# A nanobody against an alphaproteobacterial transcriptional repressor

Target, a transcriptional repressor from Alphaproteobacteria: MNLINLENASKKDLDIILNDCGWRQTKQRVVLLKTIFNGIDKHFSVNSIEQVLKDNGSFFSYTTLFENLNTLTDKGYLKRLTCDKRYFYDTNTSDHIHVFNEDENKIYDYEEYKIIHKDLPIPACLDLLKEYSLVINLKKK

Starting nanobody, numbered sequentially along the chain: EVQLVESGGGLVQTGDSLRLSCAASGSDSPFVYMAWFRQAPGKQRELVARVILLTQKDYADFAKVRFTISRDTAKQTVYLQMSSLRPEDTAVYYCAVRRGGRDYWGQGTQVTVSS

All structures and outcomes here come from computation, not experiment.

## Trial 1: Positions 53 and 99

Valine in place of Leu53 with lysine in place of Arg99 produces looser predicted binding than the starting design. Leu53, in CDR2, lies against the target's helical Asp13, Ile16 and Ile17, while Arg99, in CDR3, has no stable partner. The variant cannot be placed reliably, but valine may be too short for this largely hydrophobic patch.

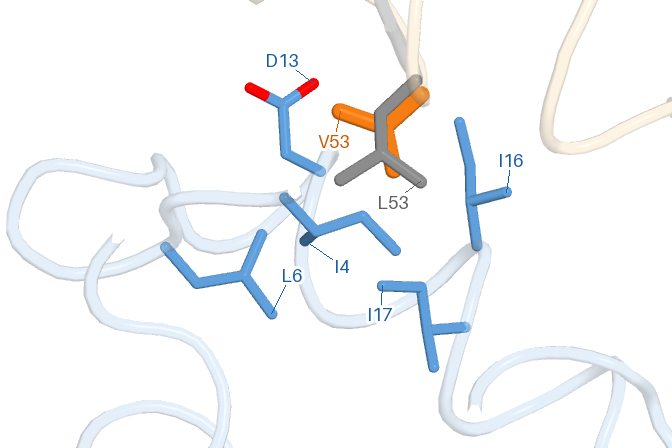
Valine in place of Leu53 near the target's Asp13, Ile16 and Ile17, with the old side chain gray, the new orange and target residues blue. Only one of the repeated predictions is pictured each time, with dashes for its possible hydrogen bonds; some don't hold up in repeat predictions, and the text doesn't count them.

## Trial 2: Positions 54 and 100

The binder bearing glutamine in place of Leu54 and histidine in place of Gly100 is predicted to stick better than the running best. Gln54 gives up the target's Ile16 but keeps the contact with Lys12 and the backbone hydrogen bond to Asp13, charged neighbors that may suit a polar residue. His100 reaches the target's Gly76, where glycine had no steady contact. Either swap could be responsible, and both are carried forward.

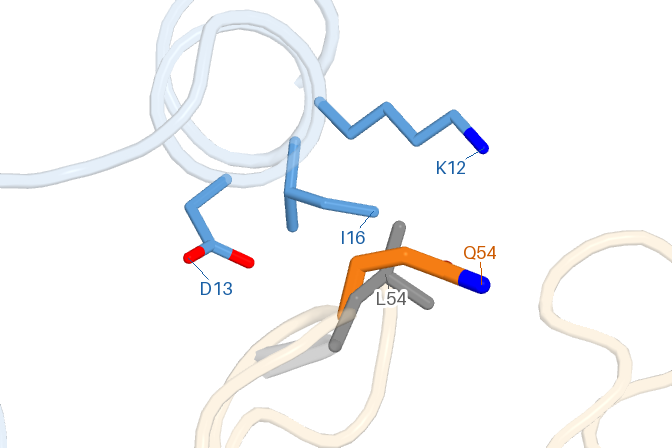
Glutamine in place of Leu54 near the target's Lys12, Asp13 and Ile16.

## Trial 3: Positions 55 and 99

The predicted effect of tyrosine in place of both Thr55 and Arg99 is strongly detrimental. Thr55 hydrogen-bonds to the target's Asp13 through backbone and side chain, and Arg99 now bonds to the backbone of the target's Lys75. No dependable model emerges, though bulky rings could plausibly disrupt either arrangement.

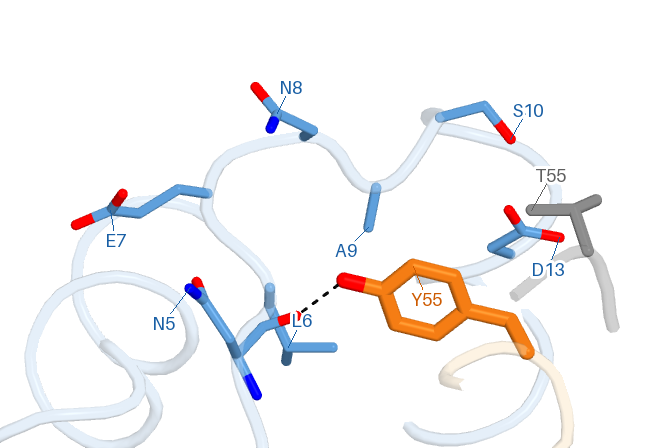
Tyrosine in place of Thr55 near the target's Asn5 to Ser10 and Asp13.

## Trial 4: Positions 33 and 103

With serine in place of Tyr33 and tryptophan in place of Asp103, predicted affinity rises above the running best. Neither old residue holds a steady contact in that design. Ser33, in CDR1, hydrogen-bonds to the target's Asn2, which Trp103 just brushes. The small hydroxyl side chain may fit this amide well, although its contribution is not isolated. Both swaps are kept.

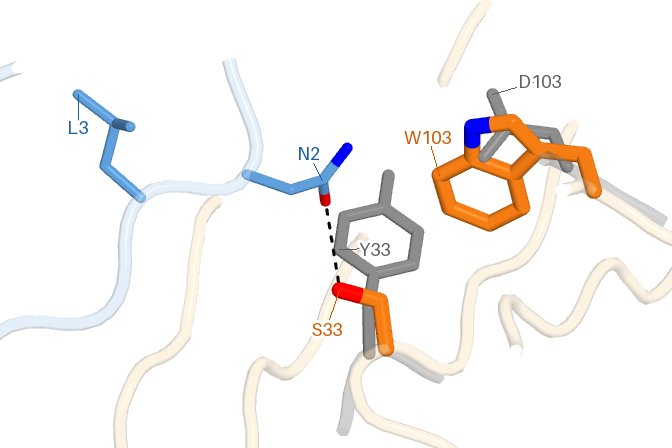
Serine in place of Tyr33 and tryptophan in place of Asp103 near the target's Asn2 and Leu3.

## Trial 5: Positions 29 and 100

Valine in place of Ser29 with glutamate in place of His100 produces much looser predicted binding. Valine lacks the hydroxyl that bonds to the target's Asp20. Glutamate replaces the ring resting on the target's Gly76 and might be repelled by nearby Asp74. Both explanations are tentative because the variant's position is uncertain.

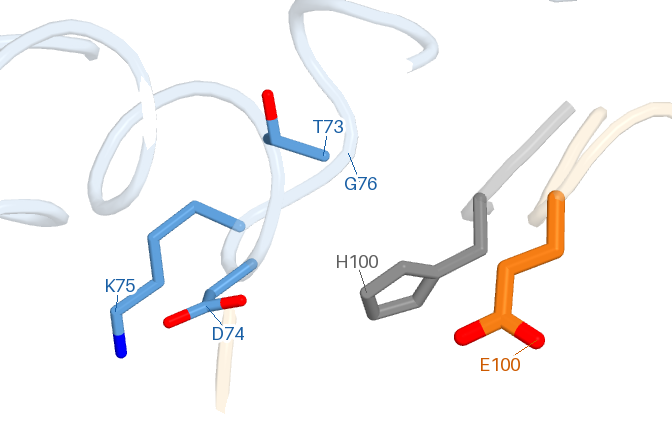
Glutamate in place of His100, overlaid on the earlier design's pose, near the target's Asp74, Lys75 and Gly76.

## Trial 6: Positions 33 and 101

The binder bearing tyrosine in place of Ser33 and aspartate in place of Gly101 is expected to stick far worse than the running best. Tyr33 lies against the target's Asn2 and bonds to its backbone, while the binder's Arg50 gains a bond to Asn2 and Arg98 loses contact with it. Gly101 only grazes the target's Thr93 and Ser94. Aspartate presses on Ser94 but sits close to the target's Asp95, suggesting charge repulsion.

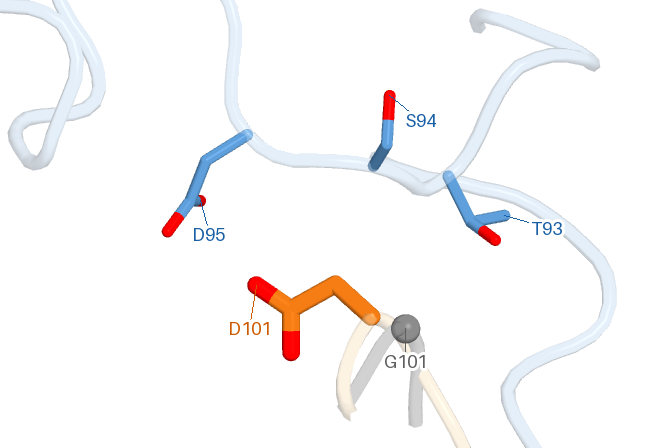
Aspartate in place of Gly101 near the target's Thr93, Ser94 and Asp95.

## Trial 7: Positions 53 and 101

The modelled effect of threonine in place of Leu53 and serine in place of Gly101 is very unfavorable. Leu53 now touches the target's Ile4 as well as Asp13, Ile16 and Ile17, and short, polar threonine is probably a poor match for three isoleucines. With no reliable placement, a cost from serine at the lightly engaged position 101 cannot be excluded.

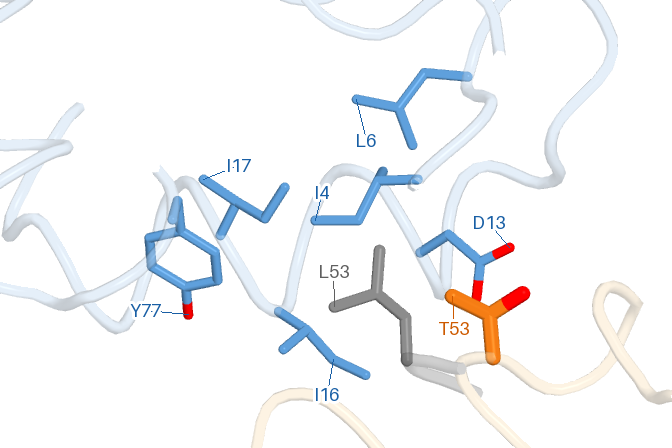
Threonine in place of Leu53, overlaid on the earlier design's pose, near the target's Ile4, Ile16 and Ile17.

## Trial 8: Positions 50 and 52

With valine in place of Arg50 and phenylalanine in place of Ile52, predicted affinity falls sharply. In CDR2, Arg50 skims the target's Met1 and Asn2, and Ile52 rests against Asn2 and Ile4. The variant settles into no convincing arrangement. The ring may crowd the target's N-terminus, or valine may fall short of it.

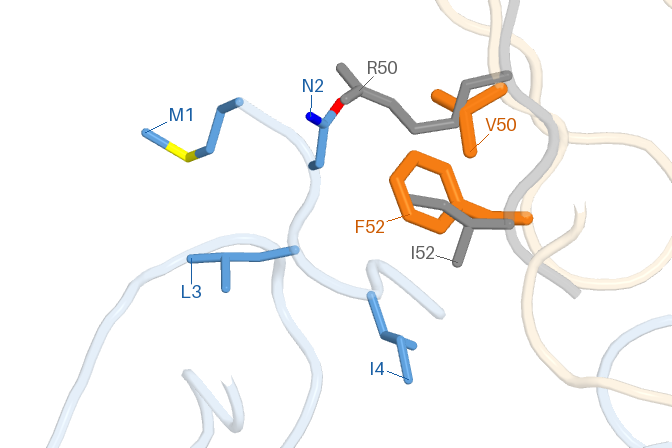
Valine in place of Arg50 and phenylalanine in place of Ile52 near the target's Met1 to Ile4.

## Trial 9: Positions 30 and 53

Phenylalanine in place of both Pro30 and Leu53 produces far looser predicted binding. Pro30 sits against the target's Ile16 and Asp20, on the same helix that Leu53 covers. The new contacts are uncertain, but two rings may be too bulky here, and losing proline could also loosen CDR1.

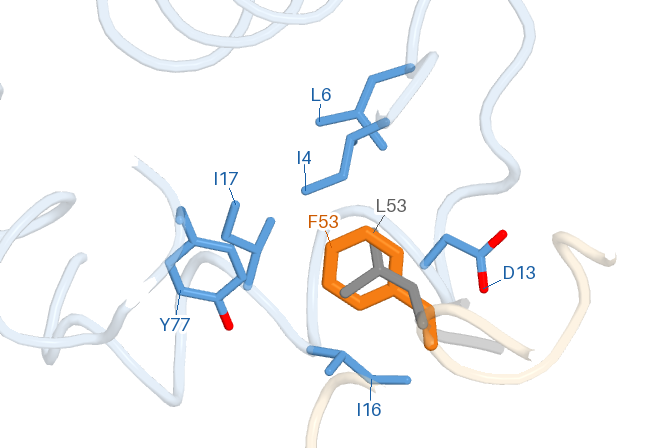
Phenylalanine in place of Leu53 near the target's Ile4, Ile16 and Ile17.

## Trial 10: Positions 29 and 50

The binder bearing tyrosine in place of Ser29 and asparagine in place of Arg50 is predicted to stick much worse than the running best. Tyrosine may not fit where serine bonds to the target's Asp20, and asparagine lacks arginine's reach toward the target's Met1. The model is too uncertain to distinguish these possibilities.

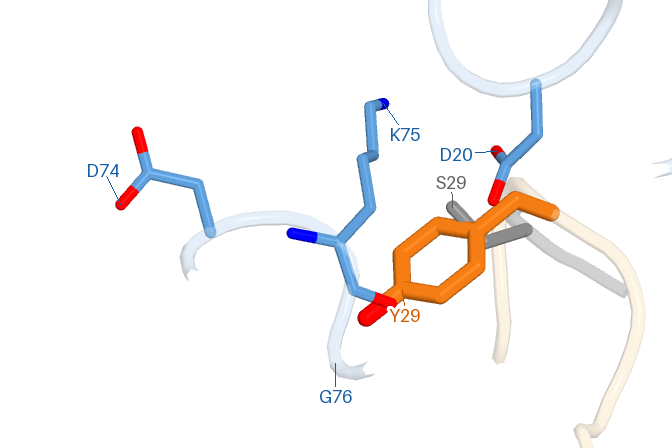
Tyrosine in place of Ser29, overlaid on the earlier design's pose, near the target's Asp20, Asp74 and Lys75.

## Trial 11: Positions 50 and 53

The computed effect of lysine in place of Arg50 and isoleucine in place of Leu53 is detrimental. Lys50 gains a hydrogen bond to the target's Met1 backbone, and Ile53 keeps all of leucine's partners. However, Gln54 loses the target's Lys12, and Thr55 loses its backbone bond to Asp13. Isoleucine's branching close to the backbone may shift these CDR2 neighbors.

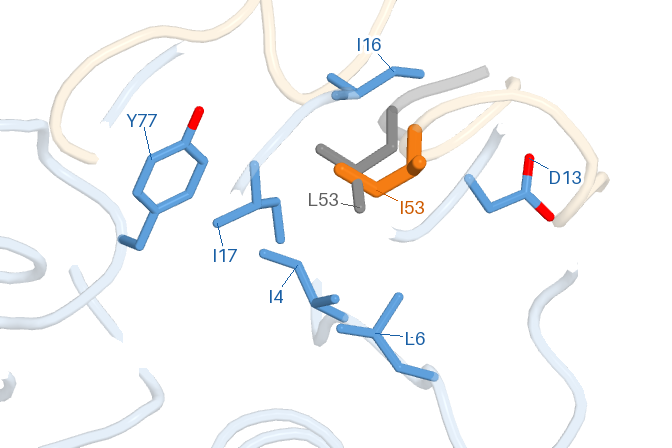
Isoleucine in place of Leu53 near the target's Ile4, Asp13, Ile16 and Ile17.

## Trial 12: Positions 29 and 98

With glycine in place of Ser29 and tyrosine in place of Arg98, predicted affinity rises. Tyr98 preserves arginine's contact with the target's Asn2 and adds hydrogen bonds to Thr93 and the Ser94 backbone. Gly29 gives up the bond to the target's Asp20, but the binder's Arg99 forms a salt bridge there, perhaps using the vacated space. Arg50 also gains a bond to the target's Met1 backbone. The swaps share the credit and enter the running best.

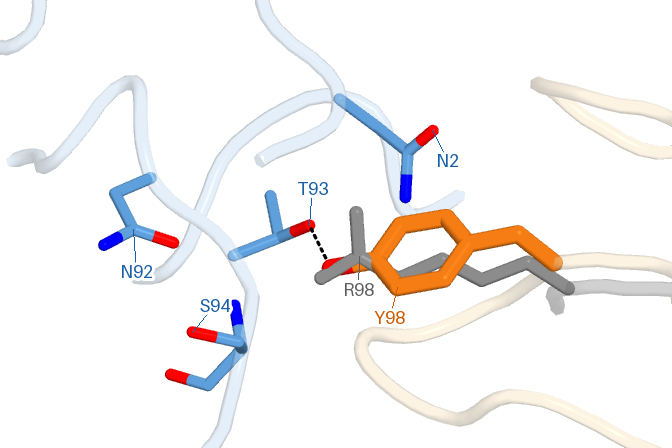
Tyrosine in place of Arg98 near the target's Asn2, Thr93 and Ser94.

## Trial 13: Positions 29 and 53

Tyrosine in place of Gly29 with phenylalanine in place of Leu53 produces much looser predicted binding. Tyr29 finds no lasting partner, whereas glycine grazes the target's Asp20. Phe53 adds the target's Leu6 and Tyr77 to leucine's contacts, and Gln56 gains packing against Asn5, but Trp103 loses its contact with Asn2. These changes do not readily explain so large a decline.

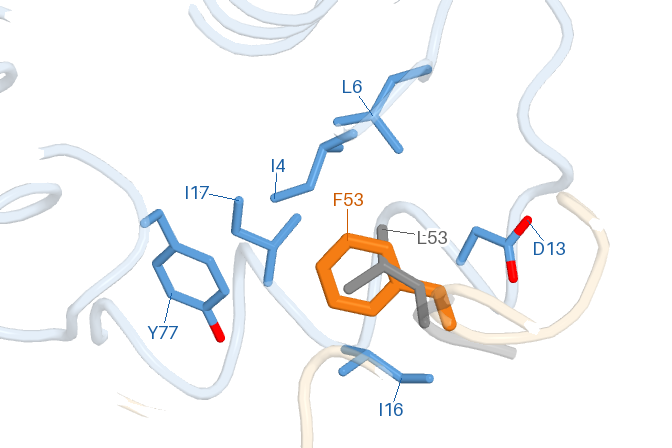
Phenylalanine in place of Leu53 near the target's Ile4, Leu6, Ile17 and Tyr77.

## Trial 14: Positions 50 and 53

The binder bearing lysine in place of Arg50 and phenylalanine in place of Leu53 is expected to stick far worse than the running best. Lysine preserves the bond to the target's Met1, and Phe53 again reaches Leu6 and Tyr77. Yet Ile52 loses the target's Ile4, and Gln56 its bond to the Leu3 backbone. The ring may gain its contacts by pushing CDR2 off the N-terminal segment.

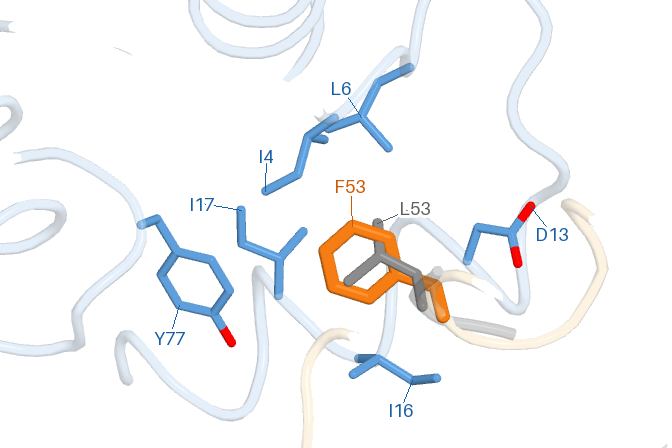
Phenylalanine in place of Leu53 beside the target's Ile4, Leu6, Ile16 and Tyr77.

## Trial 15: Positions 33 and 101

The predicted effect of alanine in place of Ser33 and aspartate in place of Gly101 is unfavorable. Alanine forfeits the hydrogen bond to the target's Asn2 and only brushes Leu3. Asp101 packs against the target's Thr93 and Ser94 but again approaches the like-charged Asp95. Although Tyr98 gains the target's Leu3, Arg50 and Ile52 lose their N-terminal contacts. Either the missing hydroxyl or repulsion could be responsible.

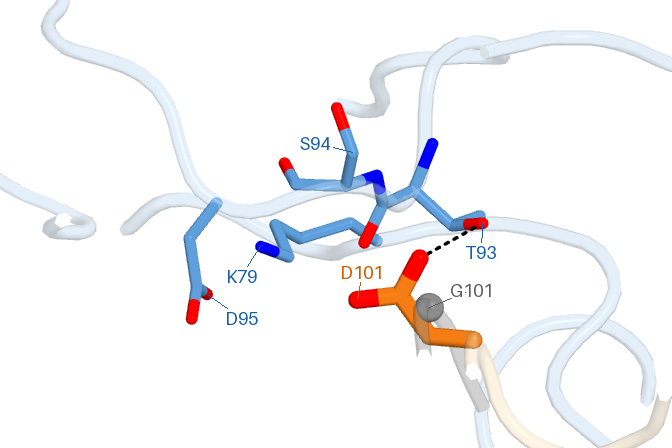
Aspartate in place of Gly101 near the target's Lys79, Thr93, Ser94 and Asp95.

## Trial 16: Positions 52 and 98

With alanine in place of Ile52 and leucine in place of Tyr98, predicted affinity falls steeply. Alanine loses isoleucine's hold on the target's Asn2 and Ile4. Leu98 still touches Asn2 but has no hydroxyl to bond with Thr93 and Ser94. Leu53 also loses the target's Ile4, and Gln56 its bond to Leu3, suggesting a wider loosening.

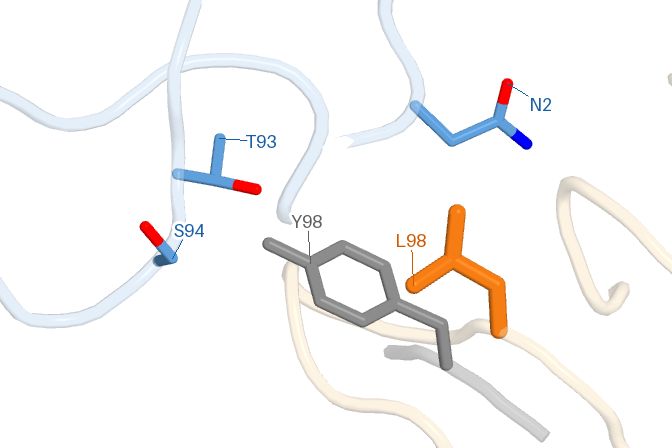
Leucine in place of Tyr98 near the target's Asn2, Thr93 and Ser94.

## What the target wants

The best design comes from trial 12 and carries Gly29, Ser33, Gln54, Tyr98, His100 and Trp103. It is predicted to bind far better than the starting nanobody, with a confidently modelled interface.

Final nanobody: EVQLVESGGGLVQTGDSLRLSCAASGSDGPFVSMAWFRQAPGKQRELVARVILQTQKDYADFAKVRFTISRDTAKQTVYLQMSSLRPEDTAVYYCAVYRHGRWYWGQGTQVTVSS

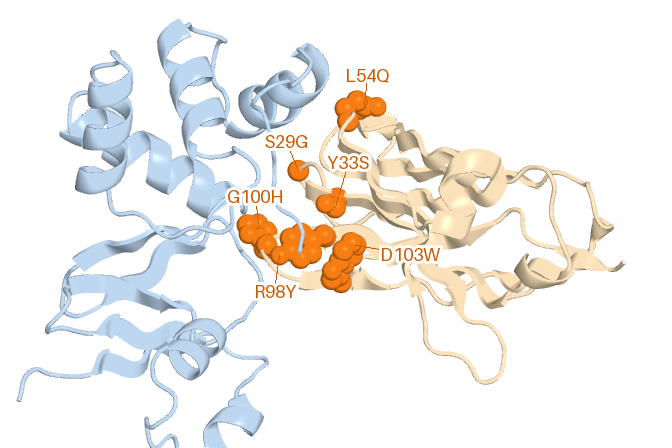
The whole final complex, with the target pale blue, the binder pale orange and side chains that differ from the start as orange spheres.

The predictions favor medium-sized hydrophobic residues at the center, with the binder's Leu53 against the target's Ile4, Ile16 and Ile17, flanked by Pro30, Val32 and Ile52. Every variant replacing Leu53 fares worse, though each also carries a second swap.

Around this core, they favor well-placed polar groups. The binder's Gln54 and Thr55 bond to the target's Asp13, and Arg99 pairs with Asp20. Ser33, Arg50 and Gln56 hydrogen-bond to the target's N-terminal segment, where Trp103 also packs. Tyr98 links the target's Asn2 to Thr93 and Ser94, while His100 covers Lys75 and Gly76.

The paired swaps argue against bulk at binder positions 29, 30 and 55, size changes at 52 and 53, short residues at 50, and acidic residues at 100 or 101. Extra contacts do not guarantee better predicted binding, particularly when neighboring residues lose theirs.